Interviewer: The target is a gammaproteobacterial gamma-glutamylcyclotransferase: MTIRVAVYGTLKKGLSNAHYLEHAHYLGTDCLTDIVLYDLGPWPGARLEASLGIDVEVYEIDTNQLQQLDELEDYDAIEPRNGMYDRIQIETRFGLAWVYLYLLPVEGRPRICSGGWLPGEGRDHRNMNDMEETTI

The starting antibody Fv is: VH: QVQLQESGAEVMKPGASVKISCKATGYTFINDKQEWVKQRPGHGLEWIGEISPYNGTPYYNEKFKGKATFTADTSSNTAYMQLSSLTSEDSAVYYCARQIMATLYWGQGTTLTVSS VL: DIELTQSPATLSVTPGDSVSLSCRASQSVLAFAHWYQQKSHESPRLLIKYMKKHESGIPSRFSGSGSGTDFTLSINSVETEDFGMYFCQQFEMLPITFGGGTKLEIK

This is the structural model for those sequences.
């Protein structure tokens, strides 16, 4: 069975967790209007809300890779409410793909309704007052 | 089955250097950052920094820049922390930890005693 | 750096008492904080993640509450095995910081 994942955050090419997908088959990009992103600092979180389109990368993965992603995202298959992320299937250009959905509070965090997420602030890149570069 | 095994206790003289090892088993070593934490009696827990084993990139808490140096050896699944120019202030228990989405899973700790 | 202040520094109780341990952050950490237990000569053990959620295998007498700058670990009916140190940790921003700890000791 083919398993697909659509990723919007640290798992994207060139970002801090891209190595989880190093051996996965990259299918291409898509733009999903079913989700918005919240910028949590070192990582983003998606919610099921209509948007102007969020850029994702879509990969074909195996069961072992899915299990490693579930561990990374703290997805609890038995009781998803106990985890940091849930996941659901969303239609992409490449077929149905898993999308991780953030479960923790987002109040006060920037909401991203279009485009993509890039790391700008948070624990993995800089302290609050030390912004070494601005990138797109 | 996941385990972080640190090297044994060390007694060192001031001015020396020491290298503490942290061997990982039971998971894919390059997937997760390796964290280092210092614990002194009366001073609680202090985050020293972290290293990504995937690309060897370290991040140091500013308080420990110049004191601590991190490396990782992917062939042996082992992270290392070297502490230089030891003083009595470096006497502490040092933990390595596996970070999964900012949650820390700790090794057993390495006690370092610096005395003359 | 985000400073975490734990109070009280020491709680002396008898088994069966219920207690609350406080952690206050110098700025909001939303839900990005954990609670750890550390018994003598042991490494820290994760109890509560994201302020409110149990780690697997943690007894139900432990609970977490709060958000933002103020959060609490509660122990309903303390057992003899619960004596030790308790630390809060934040991960909203680097550097990762910990509270100074609360020692739970037998009266």
């Amino acid at each position: 069975m083919t398993i697909r994942v659509a990723v919007y955050g640290t798992l994207k090419k060139g970002l801090s967790n891209a190595h989880y997908l190093e051996h996965a088959h990259y299918l291409g990009t898509d733009c999903l209007t079913d989700i918005v992103l919240y910028d949590l600092g070192p990582w983003p979180g998606a919610r099921l809300e209509a948007s102007l389109g969020i850029d994702v990368e879509v990969y074909e993965i195996d069961t072992n890779q899915l299990q490693q992603l579930d561990e990374l995202e703290d997805y609890d298959a038995i009781e998803p409410r106990n985890g940091m992320y849930d996941r659901i299937q969303i239609e992409t250009r490449f077929g149905l793909a898993w999308v991780y959905l953030y479960l923790l509070p987002v109040e006060g965090r920037p909401r991203i309704c279009s485009g993509g997420w890039l790391p700008g602030e948070g624990r993995d890149h800089r302290n609050m007052n030390d912004m070494e570069e601005t990138t797109i | 089955q996941v385990q972080l095994q640190e090297s044994g206790a060390e007694v060192m003289k001031p001015g020396a250097s020491v290298k503490i090892s942290c061997k990982a088993t039971g998971y894919t070593f390059i997937n997760d950052k390796q964290e280092w934490v210092k614990q002194r009696p009366g001073h609680g827990l202090e985050w020293i920094g972290e290293i990504s084993p995937y690309n060897g990139t370290p991040y140091y808490n500013e308080k420990f820049k110049g004191k601590a140096t991190f490396t990782a050896d992917t062939s042996s699944n082992t992270a290392y922390m070297q502490l230089s120019s030891l003083t009595s202030e470096d006497s502490a228990v040092y933990y390595c930890a596996r970070q999964i989405m900012a949650t820390l899973y700790w090794g057993q700790g390495t006690t370092l005693t610096v005395s003359s | 750096d985000i400073e975490l202040t734990q109070s009280p520094a020491t709680l002396s109780v008898t088994p069966g008492d219920s207690v609350s341990l406080s952690c206050r952050a110098s700025q909001s950490v939303l839900a990005f904080a954990h609670w750890y237990q550390q018994k003598s000569h042991e490494s820290p053990r994760l109890l509560i993640k994201y302020m409110k959620k149990h780690e697997s295998g943690i007894p139900s007498r432990f609970s977490g509450s709060g958000s933002g700058t103020d959060f609490t670990l509660s122990i309903n009916s303390v057992e003899t095995e619960d004596f030790g140190m308790y630390f809060c940790q934040q991960f909203e921003m680097l550097p990762i910081t910990f509270g100074g700890g609360t020692k739970l000791e037998i009266k």

Where do they meet?

Designer: H: and L: mark the heavy and light chains, each numbered sequentially; unprefixed residues are the target's. The heavy chain meets helical residues H19, Y20 and E71 to E73, while the light chain covers loops bearing D74, N82, L104 and R109. Both reach W43 and M84. All structures and binding outcomes here are computed, not measured.

Interviewer: Framework residue L:K49 forms a salt bridge with D74. How does K to Y at position L:49 compare?

Designer: It probably falls far below the starting design, which stays. No reliable pose emerges. Tyrosine cannot supply the positive charge, which suggests that pairing with D74 matters.

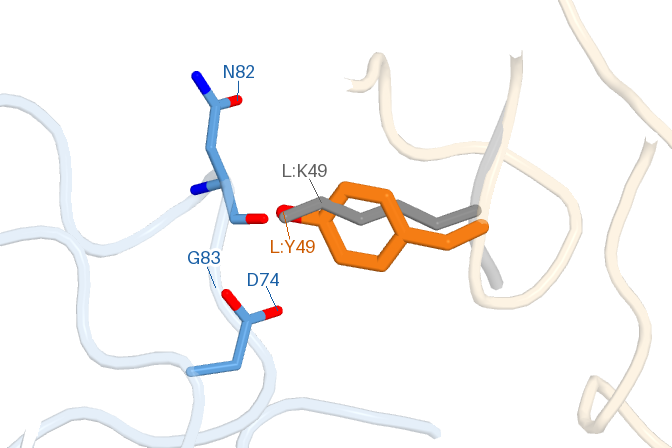
K to Y at L:49, overlaid on the starting pose near D74, N82 and G83, with the old side chain gray, the new orange and target residues blue. In every panel, a dashed line is a polar contact in that particular model; a bond that most other predictions lack is treated as absent in the text.

Interviewer: H:M101, in CDR-H3, rests against W43, E73, M84 and Y85. Could M to R at position H:101 weaken binding?

Designer: Unlikely; it should strengthen it, and this becomes the working design. Arginine keeps the W43 and M84 contacts, adding a salt bridge with E73 and a hydrogen bond to the L72 backbone. A long chain with a charged tip seems to suit this partly greasy, partly acidic spot.

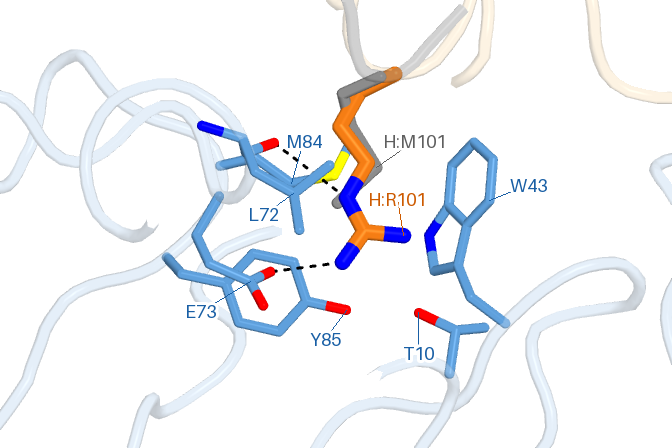
M to R at H:101, with W43, L72, E73 and M84.

Interviewer: L:F91, in CDR-L3, lies against W43. Does F to L at position L:91 hurt or help?

Designer: It is predicted to hurt, so phenylalanine stays. Leucine makes no lasting contact, and the pose shifts, with L:F32 meeting W43 and M84. The smaller side chain probably cannot replace the aromatic packing.

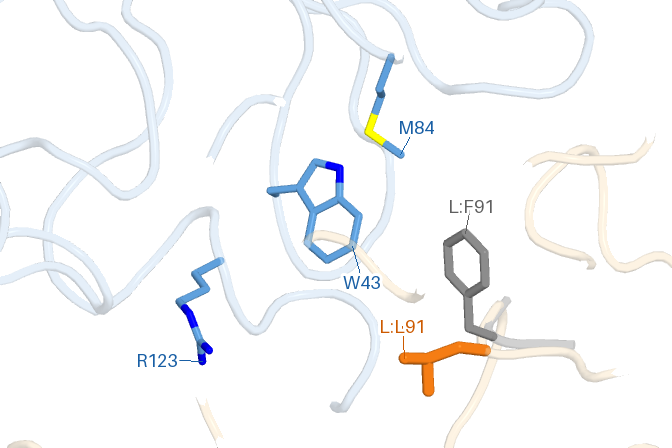
F to L at L:91, with W43, M84 and R123.

Interviewer: H:N31 touches Y20 and bonds to it through the backbone; L:H54 has a backbone hydrogen bond with N82. Do N to W at position H:31 and H to L at position L:54 improve the fit?

Designer: No, predicted binding worsens greatly, and both are dropped. The mutant has no dependable pose. Tryptophan may be too bulky, but either mutation could be responsible.

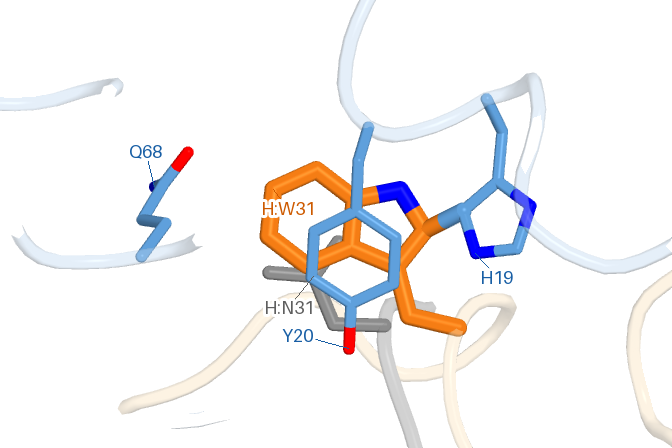
N to W at H:31, with H19, Y20 and Q68.

Interviewer: L:Y50, in CDR-L2, hydrogen-bonds to D74 and packs against it, M84 and L104. Is the target held less tightly after Y to K at position L:50, with N to I at position H:31, beside Y20?

Designer: Yes, far less tightly in the prediction, so neither stays. The pose is again uncertain. Losing the tyrosine ring could be costly, though the isoleucine's effect cannot be separated.

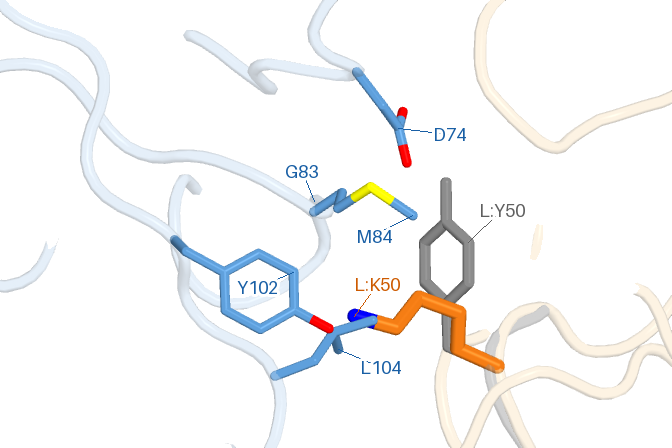
Y to K at L:50, overlaid on the working design's pose near D74, M84 and L104.

Interviewer: H:R101 contacts W43, L72, E73 and M84. How does R to Y at position H:101 measure up?

Designer: It probably performs far worse, and arginine remains. No convincing pose appears. Uncharged methionine is tolerated here, so the rigid ring may be a problem beyond the lost salt bridge.

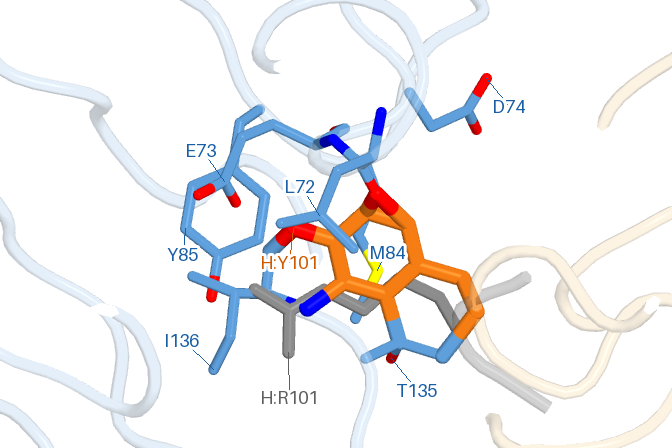
R to Y at H:101, with L72, E73, M84 and Y85.

Interviewer: L:L30, in CDR-L1, leans on R109. Could L to G at position L:30 weaken the interaction?

Designer: Unlikely; binding should strengthen, and glycine joins the working design. It makes no steady contact itself. L:K53 gains a hydrogen bond to the G83 backbone while other contacts disappear, so the contacts do not clearly explain the gain.

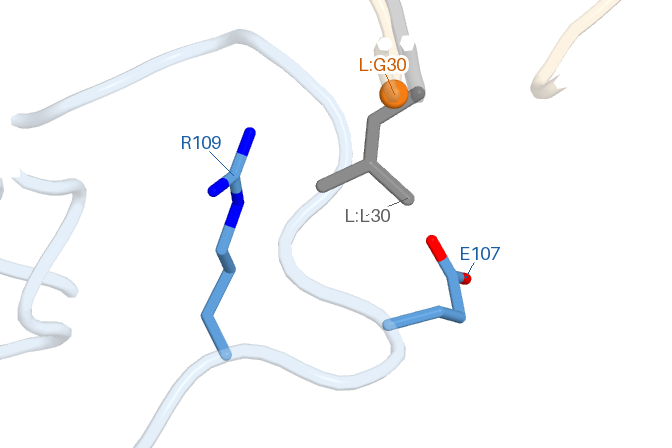
L to G at L:30, with E107 and R109.

Interviewer: With that glycine present, L:F91 still touches W43. Does F to L at position L:91 hurt or help now?

Designer: It hurts the predicted binding and is set aside. Leucine again loses W43, and the new bond to G83 goes too. The same result in both backgrounds suggests the ring matters.

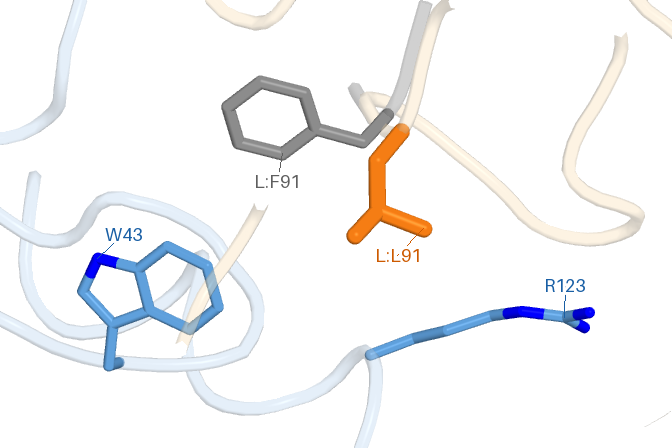
F to L at L:91, with W43 and R123.

Interviewer: L:Y50 contacts D74, M84 and L104, and L:E92, in CDR-L3, pairs with R109. Do Y to T at position L:50 and E to M at position L:92 improve complementarity?

Designer: No, modelled binding worsens, so both are discarded. The pose moves, threonine keeps only L104, and methionine merely grazes the target. Losing either the D74 bond or the R109 salt bridge could account for it.

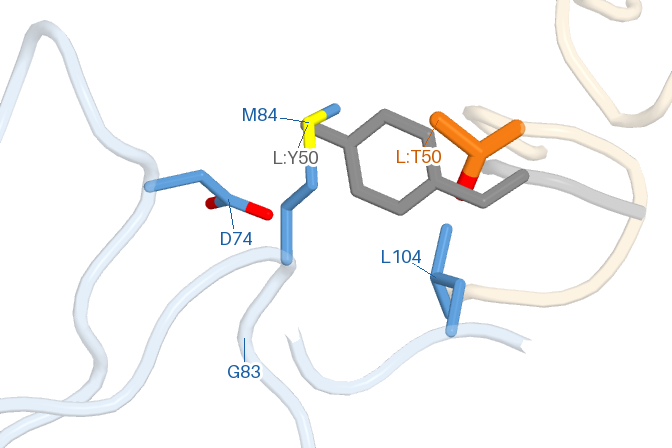
Y to T at L:50, with D74, M84 and L104.

Interviewer: L:K49 pairs with D74, and L:E92 with R109. Is binding looser after K to R at position L:49 and E to A at position L:92?

Designer: Yes, it is expected to be much looser, and the working design stands. Arginine keeps the salt bridge and reaches the N82 backbone, but alanine loses R109. The pose shifts and L:Y50 leaves D74. Either the larger cation or the missing acid might be to blame.

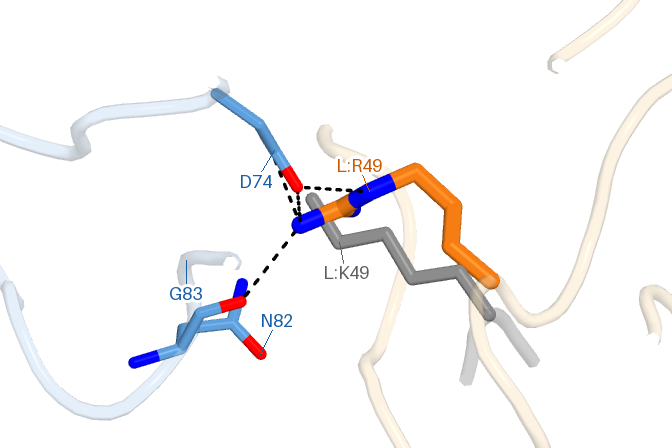
K to R at L:49, with D74, N82 and G83.

Interviewer: In CDR-H1, H:I30 and H:N31 have backbone hydrogen bonds with H19, and H:N31 touches Y20. How do I to T at position H:30 and N to F at position H:31 compare?

Designer: They probably outperform the working design, and both carry forward. Threonine only brushes H19, while phenylalanine keeps its backbone bond and lies against H19, Y20 and Q68. H:Y54 also bonds to E22. The broader packing plausibly helps, though neither mutation is tested alone.

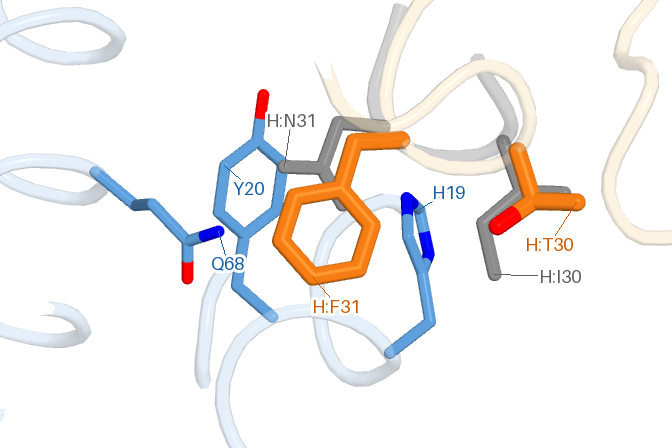
N to F at H:31 and I to T at H:30, with H19, Y20 and Q68.

Interviewer: L:G30 has no stable contact. Could G to K at position L:30 weaken binding?

Designer: Unlikely; it should stay similar, so glycine remains. Lysine packs against R109 but brings like charges together, and those effects may cancel.

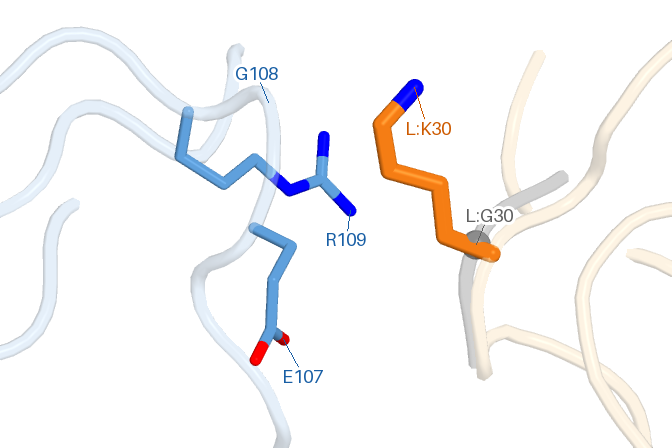
G to K at L:30, with E107, G108 and R109.

Interviewer: H:D32 hydrogen-bonds to Y20, and H:T103, in CDR-H3, makes no lasting contact. Do D to N at position H:32 and T to R at position H:103 hurt or help?

Designer: They are predicted to help, and both enter the working design. Asparagine keeps the Y20 bond. Arginine forms a salt bridge with D74 and bonds to the E71 and L72 backbones, while H:R101 gains a bond to T10. Both mutations make the binder more positive, which may suit this acidic stretch.

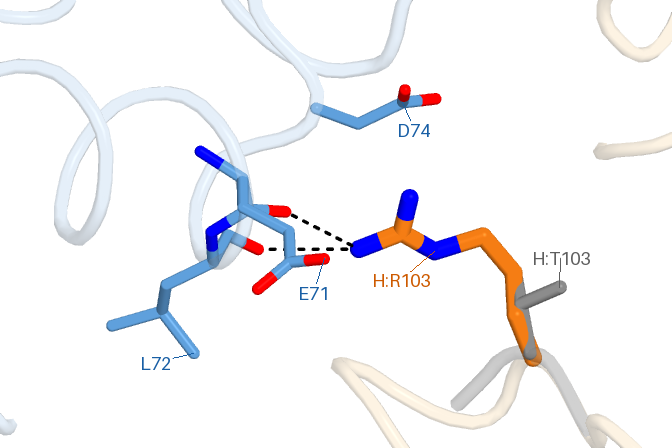
T to R at H:103, with E71, L72 and D74.

Interviewer: H:R101 bonds to T10 and pairs with E73, and L:Y50 bonds to D74. Do R to E at position H:101 and Y to F at position L:50 improve the fit?

Designer: No, computed binding worsens, and neither is kept. Glutamate bonds to N17 and still touches W43 and L72, but loses T10, E73 and M84. Phenylalanine keeps M84 and L104 but loses D74. Each gives up an acidic partner, so both may contribute.

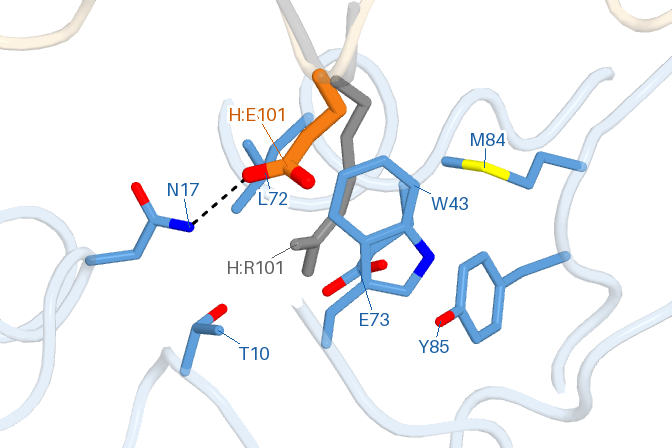
R to E at H:101, with T10, N17, W43 and E73.

Interviewer: H:I100, in CDR-H3, sits against E71 and L72. Is the target bound less tightly after I to H at position H:100?

Designer: Yes, less tightly by prediction, so isoleucine stays. Histidine touches only E71, and the bonds from H:N32 to Y20 and H:R101 to T10 vanish. A polar ring probably fits L72 less well.

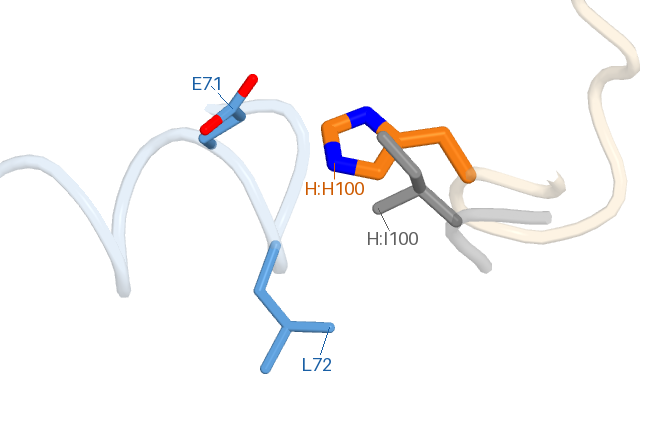
I to H at H:100, with E71 and L72.

Interviewer: H:Y54, in CDR-H2, rests on H19. How does Y to L at position H:54 fare?

Designer: It probably matches the working design, which keeps tyrosine. Leucine also packs against H19, so an aromatic ring seems unnecessary here.

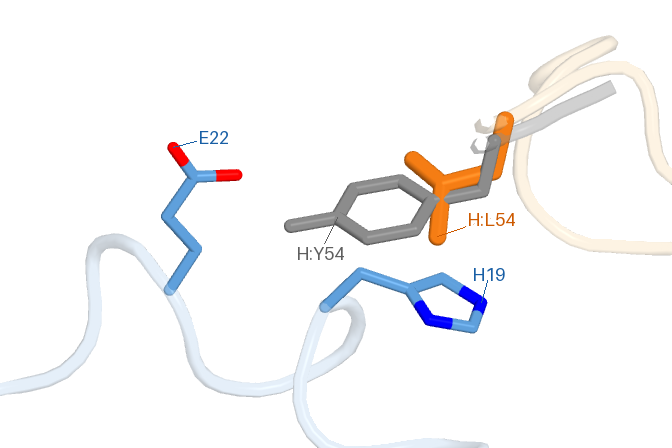
Y to L at H:54, with H19 and E22.

Interviewer: Which design is best overall?

Designer: The one carrying H:T30, H:F31, H:N32, H:R101, H:R103 and L:G30. It is predicted to bind far better than the start, with a confidently modelled interface.

Its sequence is: VH: QVQLQESGAEVMKPGASVKISCKATGYTFTFNKQEWVKQRPGHGLEWIGEISPYNGTPYYNEKFKGKATFTADTSSNTAYMQLSSLTSEDSAVYYCARQIRARLYWGQGTTLTVSS VL: DIELTQSPATLSVTPGDSVSLSCRASQSVGAFAHWYQQKSHESPRLLIKYMKKHESGIPSRFSGSGSGTDFTLSINSVETEDFGMYFCQQFEMLPITFGGGTKLEIK

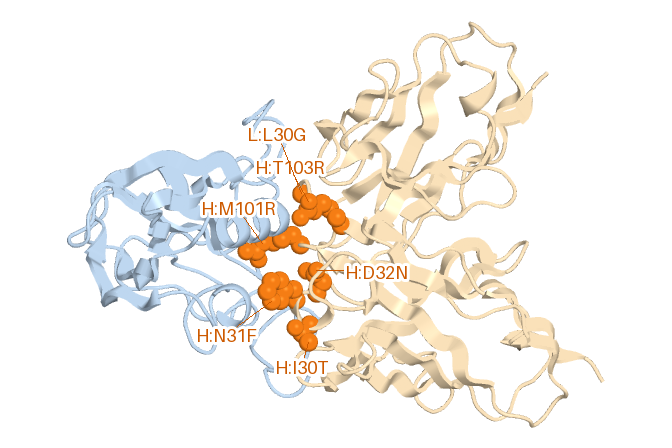
The final complex, with the target pale blue, the binder pale orange and mutated side chains as orange spheres.

Interviewer: What does this target want from a binder?

Designer: The predictions favor positive charge facing E71, E73 and D74, supplied by H:R98, H:R101, H:R103 and L:K49. They also favor an aromatic ring at L:91 against W43 and a branched hydrophobic side chain at H:100 against L72. Evidence from paired mutations, which is less certain, supports phenylalanine at H:31 over H19 and Y20, tyrosine at L:50 beside D74, and an acid at L:92 facing R109 and R123.

L:30 does better with glycine than leucine and tolerates lysine, while H:54 accepts tyrosine or leucine. The predictions argue against tyrosine at L:49 or H:101, leucine at L:91, histidine at H:100, and giving up the contacts with E73 and D74.